Biochemist: The target is a C40 family peptidase from Limosilactobacillus reuteri, possibly just one domain of it: MTFRDQNNKVYYFDNSGVMYQNKWYYNWGHSYYFKSDGTRATNETLIIDGTSYYFDNEGIAHSNKASQVVSIAKQPVMPYVWGAIGPNSFDCSGLVQYVYRQVGISLSRTTYQQEYQGKAVSLNSLQPGDLLFWGNYGNAYHVAIYIGDGNFIQAPTKGQNVKITNIKYYHPTFARRIL

The starting design is a minibinder of 63 residues: QLFDFEPDENPDEPFDAYRLFRRQKGLPPVKAFGDPDNPMTLAQQRAFDRFRPLARAEYRRRR

Structure prediction before any mutation:
């Protein structure tokens, strides 16, 4: 049961009369969040379980898909296996496909298909979530996810786990923006 | 030979092509892309980008 107080703060109580606190509420295809004081988040941004959400004036949560991509890509380190698509192991394009699927975006299986997806972006204007490619455009052989500050997360090669690498040690050839 | 593959090398796997390239250029071996101890210069990276498709084509021809 929802309750709106005299200050337009919204609360939710379960069937037992217990107030929602630090808890998601899903209704009519929208997500809402009840804070520690029991009030619904509105007109504010919160970081919840490592993901940034903007809550609009109706209390509807809007996640920043770039922040979600970065958060998912940083999950526990898994081994590289050529041809793998997760969740227990990945190759370079398999990791990218897996991460973007979690935010509702289907990317192609292979690096040389992914290199044509999204829009071209300058290496001087990278944003978190951008895909970094190695190899001349049309002949890419490696792909990774840019996570900011010159860093990217990659499934680098057999015998190595998914890891963070800085572009100063392996400079990408071009970039694509999916988001 | 233009491409002297080791028995365990498959240049369709990008890092195998990278190991081959480094060996043929006399560069120190590395364990992964982006090794901070032995980075390639940008010019070397561009040379590898041209090298890799040629190595893959030759490997597939020999199969």
């Amino acid at each position: 049961m929802t309750f709106r107080d005299q200050n337009n703060k919204v609360y939710y109580f379960d069937n037992s009369g217990v107030m929602y606190q630090n808890k998601w509420y899903y209704n009519w295809g929208h997500s809402y969040y009840f804070k520690s004081d029991g009030t619904r988040a509105t007109n504010e941004t919160l970081i919840i379980d490592g993901t940034s959400y903007y809550f609009d004036n109706e209390g509807i949560a809007h996640s920043n898909k770039a922040s979600q991509v970065v958060s998912i890509a940083k999950q526990p380190v898994m081994p590289y296996v050529w041809g793998a698509i997760g969740p227990n192991s990945f190759d370079c394009s398999g990791l990218v496909q897996y991460v973007y699927r979690q935010v509702g975006i289907s990317l192609s299986r292979t690096t040389y298909q992914q290199e044509y997806q999204g829009k071209a972006v300058s290496l001087n204007s990278l944003q978190p979530g951008d895909l970094l490619f190695w190899g001349n455009y049309g002949n890419a052989y490696h792909v990774a996810i840019y996570i900011g500050d010159g860093n990217f997360i990659q499934a680098p090669t057999k015998g190595q786990n998914v890891k963070i690498t800085n572009i100063k040690y392996y400079h990408p050839t071009f970039a694509r923006r999916i988001l | 030979q233009l491409f002297d593959f080791e028995p365990d090398e498959n240049p369709d796997e990008p890092f195998d092509a990278y190991r081959l390239f480094r060996r043929q250029k006399g560069l120190p071996p590395v364990k992964a892309f982006g090794d901070p101890d032995n980075p390639m210069t940008l010019a070397q990276q561009r040379a590898f980008d041209r090298f890799r498709p040629l190595a893959r084509a030759e490997y597939r021809r020999r199969r």

How does it sit?

Structural biologist: Structures and outcomes here are all computed, so every verdict on binding is a prediction. The binder surrounds target Y141 with P14 from helix 1, F33 from a loop, and F48, D49 and R52 from helix 2. Its F33, P36, L42 and Q45 cover the target stretch from Y169 to H171. Each variant is compared with its parent, the best design so far.

Biochemist: Take F to D at position 15 with D to N at 49. Does that outperform the parent?

Structural biologist: No, it is predicted to underperform, though with some doubt. In the parent, F15 rests against target T157, while D49 touches target G135 and hydrogen bonds to Y141. The variant has no reliable placement, so its new contacts are unknown.

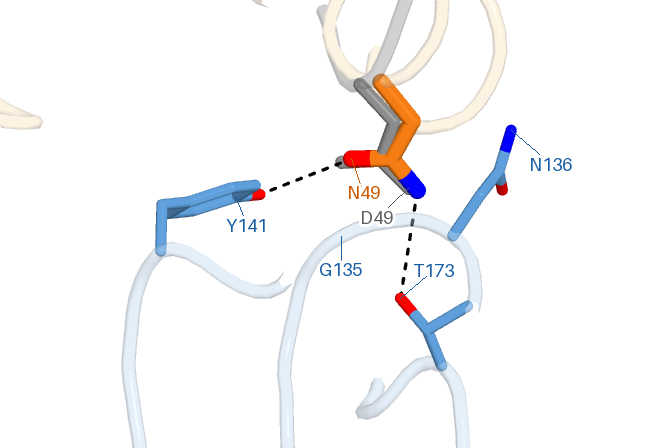
D to N at 49 near target G135, Y141 and T173, with the old side chain gray, the new one orange and target residues blue. In every panel, a dashed line is a polar contact in that particular model; the text goes by what most predictions agree on, which may be fewer bonds.

Biochemist: D to R at position 16, with P to G at 36: better, worse or a tie?

Structural biologist: Worse, by prediction, with no dependable pose. Arginine puts a positive charge where D16 forms a salt bridge with target K158, and glycine removes the ring lying against target Y169. Either could be costly.

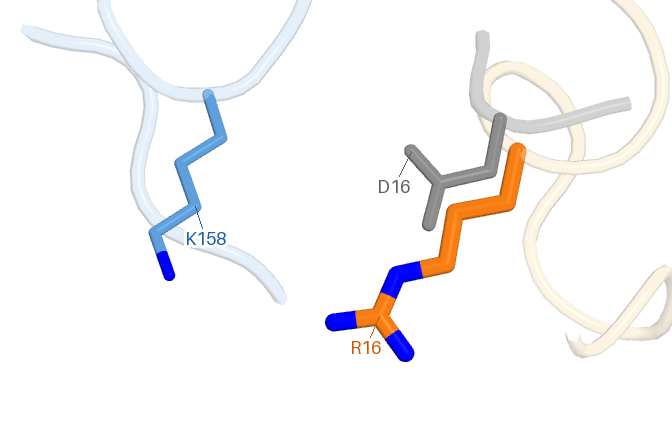
D to R at 16 beside target K158.

Biochemist: Does F to Q at position 33, with F to L at 48, impair binding?

Structural biologist: Yes, modelled binding is impaired, and the placement is uncertain. Both phenylalanines touch target Y141, and F33 also meets Y170. Losing both rings plausibly leaves those tyrosines poorly covered.

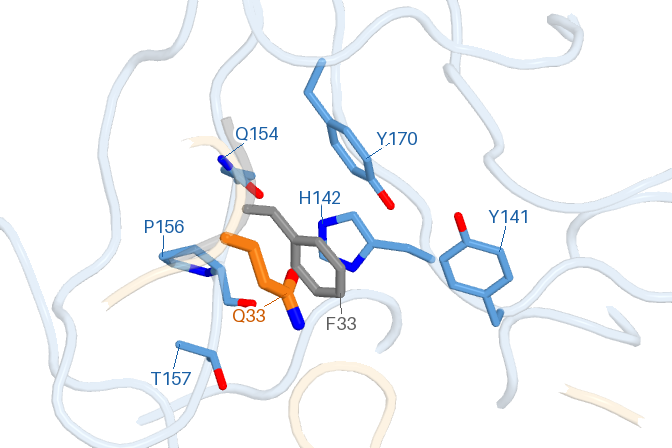
F to Q at 33, overlaid on the parent's pose, near target Y141 and Y170.

Biochemist: Is binding preserved with E to A at position 6, L to K at 42 and D to N at 49?

Structural biologist: Essentially preserved, in the prediction, so the parent stays. Position 6 has no steady contact either way. K42 lies against target H171 as leucine does, and N49 hydrogen bonds to target T173 instead of Y141. Binder M40 gains contacts with target Y169 and Y170, while binder E13 loses target W82.

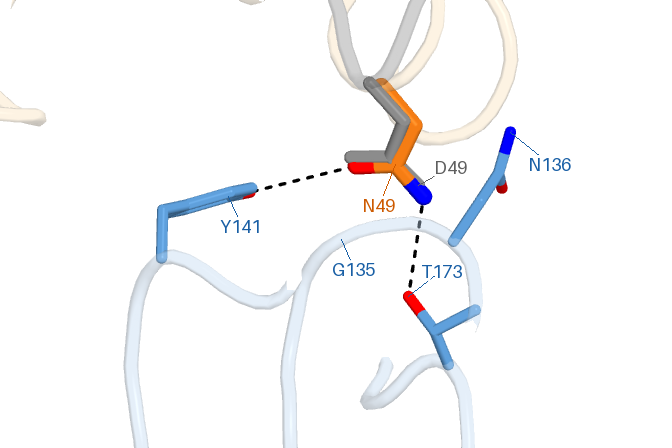
D to N at 49 among target G135, Y141 and T173.

Biochemist: What happens to complex formation with E to R at position 13, F to S at 15 and R to Q at 19?

Structural biologist: It is predicted to be disfavored, and no clear pose emerges. Glutamine removes a positive charge near target K158, which ought to be welcome. But the variant also gives up E13, which hydrogen bonds to target Y80 and touches W82, and the F15 ring beside target T157. Those losses may dominate.

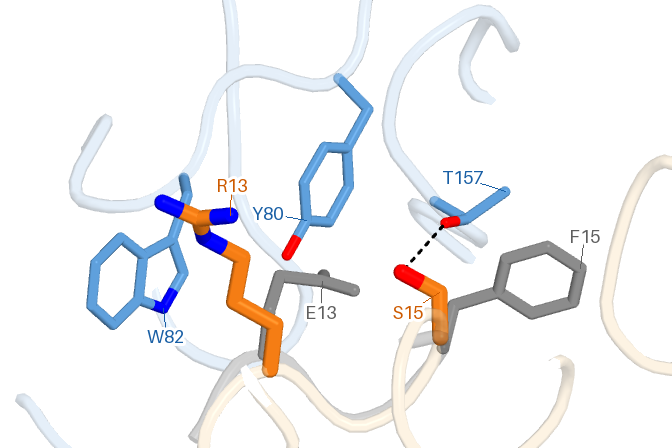
E to R at 13 and F to S at 15, with target Y80, W82 and T157.

Biochemist: M to R at position 40, D to N at 49 and R to Y at 52: help or hurt?

Structural biologist: They are predicted to help, and this becomes the parent. Loop residue M40 has no steady contact, whereas R40 hydrogen bonds to target Y141. N49 bonds to both Y141 and T173 on the target, which suits an amide that can donate and accept. Y52 keeps the contact with Y141, now using an aromatic ring. Binder R56 gains target Y112, and binder A32 loses target Q160. The three substitutions share the credit.

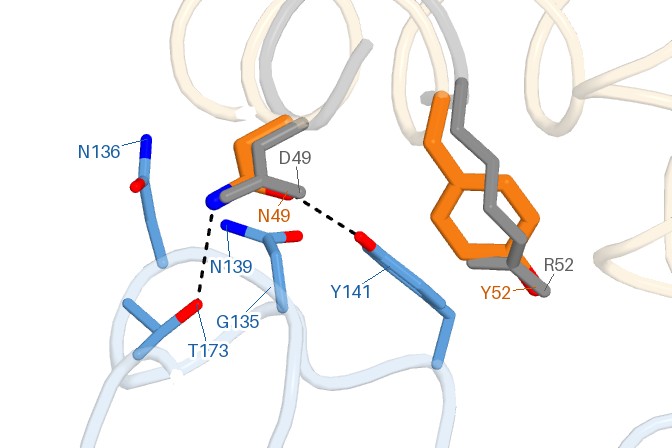
D to N at 49 and R to Y at 52, near target G135, Y141 and T173.

Biochemist: Does F to K at position 33, with Y to F at 52, beat that parent?

Structural biologist: No, it falls far short in the prediction and cannot be placed with confidence. Phenylalanine at 52 keeps a ring for target Y141. I suspect the lysine more, since it puts a charge where F33 meets target Y141 and Y170.

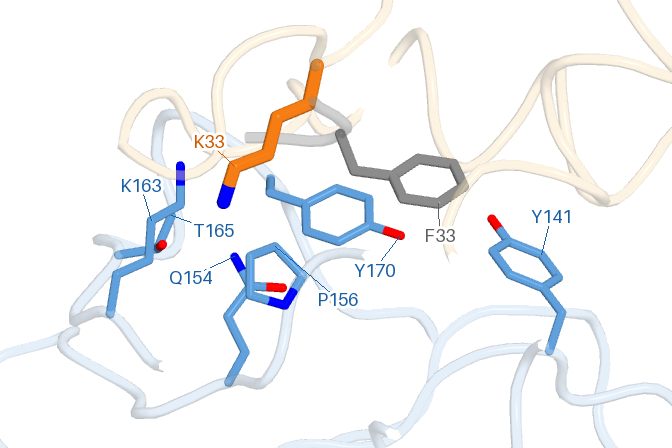
F to K at 33, superimposed on the parent's pose, with target Y141 and Y170.

Biochemist: How would you tag F to D at position 15 with P to E at 36?

Structural biologist: Better, as modelled, and both carry forward. In this parent F15 only grazes target T157, whereas D15 hydrogen bonds to it. E36 keeps the contact with target Y169. The binder shifts, bringing its K31 against target T157 and its F33 against P156 and T157. D15 also appears in the first variant, so its value may depend on the surrounding sequence.

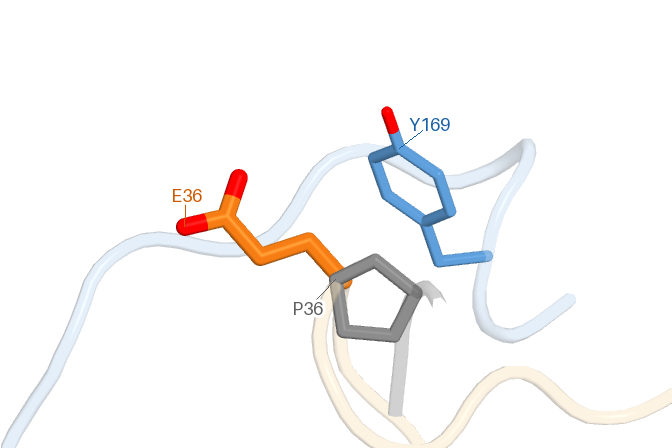
P to E at 36 next to target Y169.

Biochemist: Is binding impaired by K to N at position 31 and G to D at 34?

Structural biologist: Yes, the predicted loss is large. N31 leaves target T157 and only brushes Q160. The backbone hydrogen bond from G34 to target Q154 gives way to a salt bridge from D34 to target K163. Binder D35 loses its close fit against that lysine, and binder Q45 trades its bond to the target H171 backbone for one to Y141. The new salt bridge apparently fails to repay the disruption.

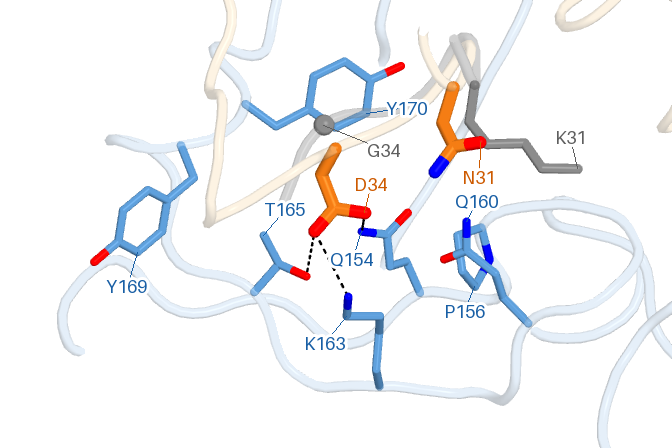
G to D at 34 and K to N at 31, near target Q154, Q160 and K163.

Biochemist: Does binding survive K to R at position 31, F to E at 33 and L to A at 42?

Structural biologist: It is expected to drop sharply, and the pose is unresolved. F33 now nestles among target Y141, H142, P156, T157 and Y170, where a carboxylate would probably fit poorly. Alanine also offers target H171 less surface than leucine, and the contact between K31 and target T157 may suffer too.

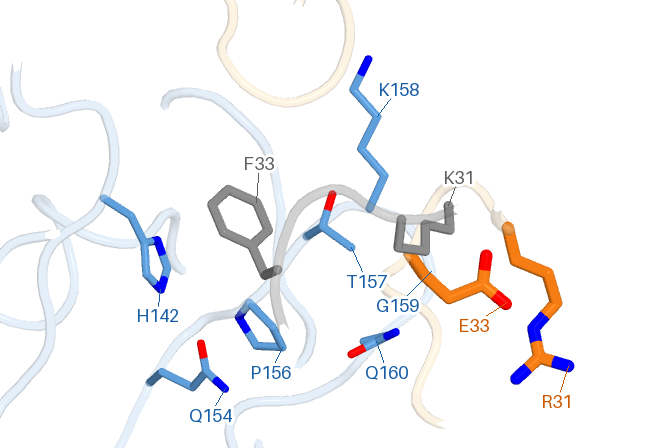
F to E at 33 and K to R at 31, laid onto the parent's pose, with target H142, P156 and T157.

Biochemist: What is the forecast for P to A at position 14 with P to G at 39?

Structural biologist: Complex formation is predicted to be strongly disfavored. A14 still touches target Y141, but G39 loses the proline's contact with target Y169. The binder moves, pulling its K31 off target T157 and its F33 off P156 and T157. Prolines restrict the backbone, so these may hold the binder in shape as well as supplying contacts.

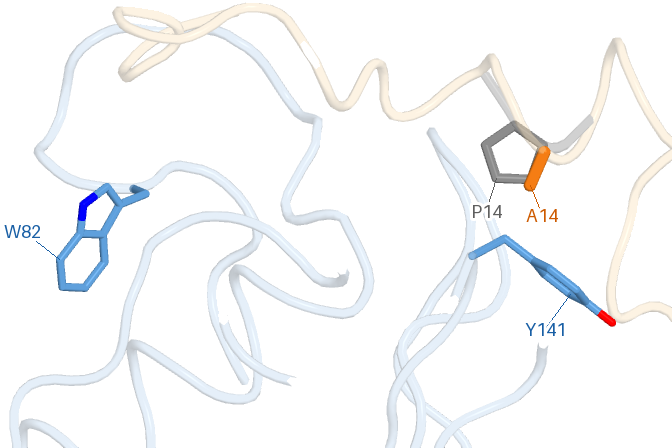
P to A at 14 near target W82 and Y141.

Biochemist: Do F to D at position 33 and F to Y at 48 help or hurt?

Structural biologist: They hurt badly in the prediction, leaving no trustworthy pose. Tyrosine keeps a ring at 48, where the parent meets target Y141, though its hydroxyl needs room. The likelier problem is a short, charged aspartate in the largely nonpolar niche of F33.

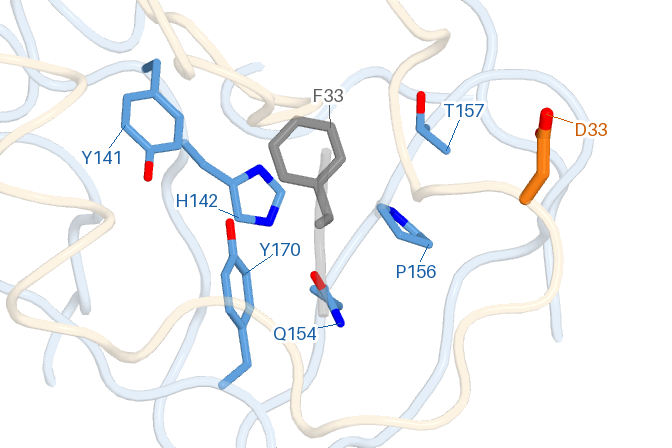
F to D at 33, placed on the parent's pose, among target Y141, P156 and Y170.

Biochemist: Would A to D at position 32, with D to L at 35, outperform the parent?

Structural biologist: No, its computed binding is far weaker and its placement unclear. Leucine cannot reproduce the salt bridge from D35 to target K163. A32 is only in glancing contact with target Y170, but a charge there could also unsettle the loop.

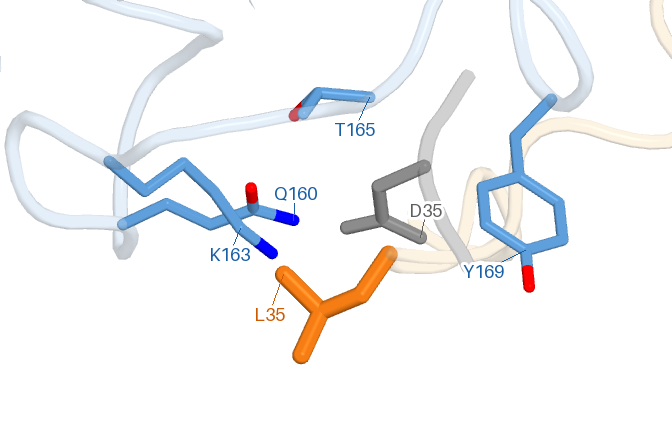
D to L at 35, overlaid on the parent's pose, near target K163 and Y169.

Biochemist: Better, worse or tied for D to S at position 12, F to Q at 33 and E to R at 36?

Structural biologist: Predicted to be much worse, without a settled pose. D12 has no steady contact to lose. Glutamine removes the ring at 33, and arginine reverses the charge beside target Y169, so I suspect those two.

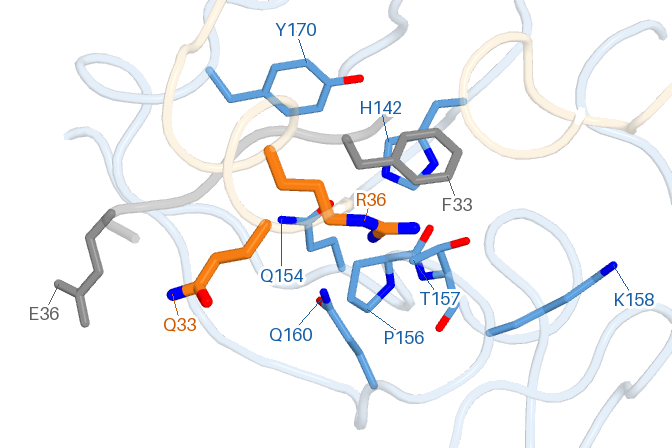
F to Q at 33 and E to R at 36, laid onto the parent's pose, with target P156, T157 and Y170.

Biochemist: Do R to M at position 40 and Y to F at 52 impair binding?

Structural biologist: Yes, according to the prediction. Like R40 in this parent, M40 makes a backbone hydrogen bond with target Y169 and touches Y170, and F52 still meets target Y141. The losses lie elsewhere: binder K31 and F33 leave target T157, and F33 also leaves P156. The local contacts don't explain why.

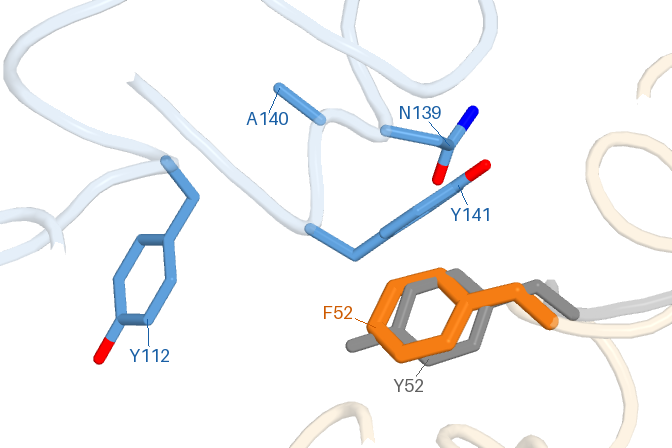
Y to F at 52 beside target N139 and Y141.

Biochemist: Is binding retained with D to S at position 35, N to R at 49 and Y to F at 52?

Structural biologist: No, modelled binding is greatly reduced, and no pose is convincing. Serine gives up the salt bridge to target K163. Arginine may be too long for the spot where N49 touches target G135 and bonds to Y141 and T173. The hydroxyl at 52 goes too, so the blame cannot be apportioned.

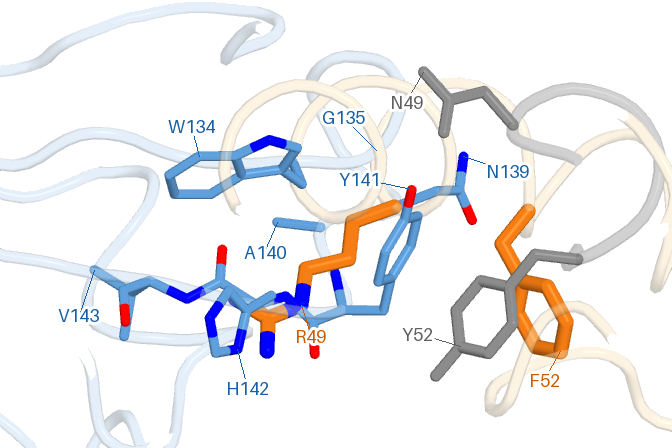
N to R at 49 and Y to F at 52, superimposed on the parent's pose, near target G135, N139 and Y141.

Biochemist: How do L to K at position 42 and Q to D at 44 affect complex formation?

Structural biologist: It is predicted to be strongly favored, making this the parent. Both sit in helix 2. K42 lies against target H171 just as L42 does, and neither residue at 44 has a steady contact, so the contacts don't account for the gain. K42 also appears in the earlier tie, and neither substitution is tested alone.

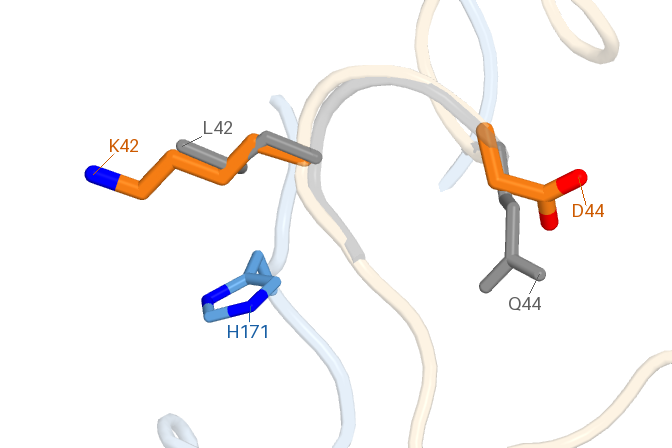
L to K at 42 and Q to D at 44, with target H171.

Biochemist: F to I at position 33 with Q to V at 45: help or hurt?

Structural biologist: A large predicted loss, with no secure placement. Isoleucine is hydrophobic, but lacks the flat ring that fits against target P156, T157, Q160 and Y170. Valine cannot make the side-chain hydrogen bond that glutamine offers the target H171 backbone, and it suits a helix less well.

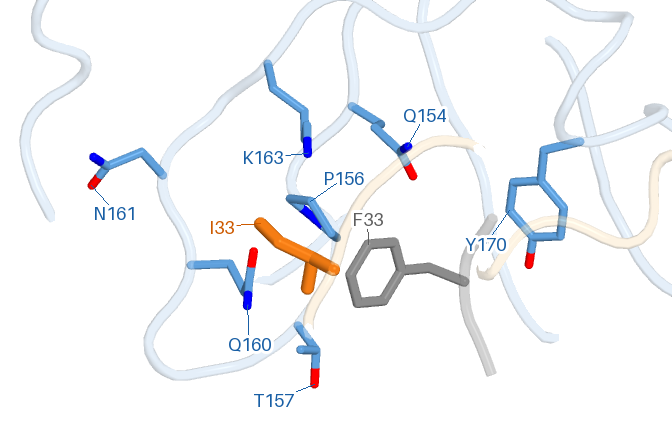
F to I at 33, placed on the parent's pose, among target P156, T157, Q160 and Y170.

Biochemist: Which design comes out best overall?

Structural biologist: The one carrying D15, E36, R40, K42, D44, N49 and Y52. It is predicted to bind far better than the start, with a confidently modelled interface: QLFDFEPDENPDEPDDAYRLFRRQKGLPPVKAFGDEDNPRTKADQRAFNRFYPLARAEYRRRR

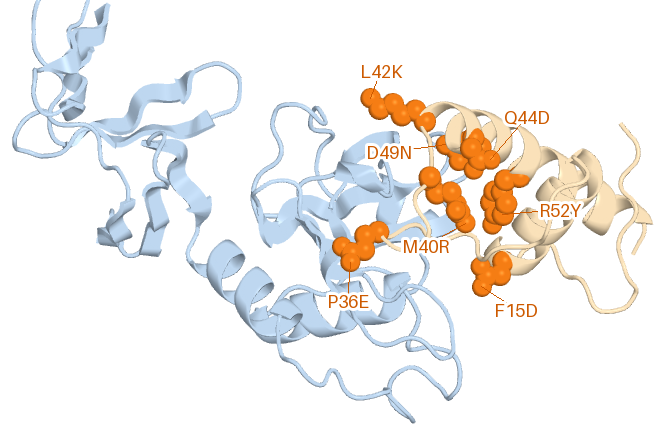
The final complex, with the target pale blue, the binder pale orange and side chains that differ from the start as orange spheres.

Biochemist: So what does this target want from a binder?

Structural biologist: The predictions favor rings around target Y141, supplied by binder P14, F48 and Y52, with a compact amide at 49 bonding to target Y141 and T173. They favor phenylalanine at 33, against target P156, T157 and Y170. Every variant replacing it fares worse, although each carries other substitutions too.

Around that ring, they favor binder D15 and K31 at target T157, glycine at 34 with its backbone bonded to target Q154, and an acid at 35 for target K163. Binder E36, P39, R40, K42 and Q45 cover target Y169 to H171, with R40 and Q45 adding hydrogen bonds that involve the backbone. The pairing of K42 with D44 is favored for reasons the contacts don't reveal.

The predictions argue against charged, polar or branched replacements at 33, removing the prolines at 14 and 39 together, and giving up the acid at 35. Even conservative substitutions deserve caution if they draw binder K31 and F33 away from target T157.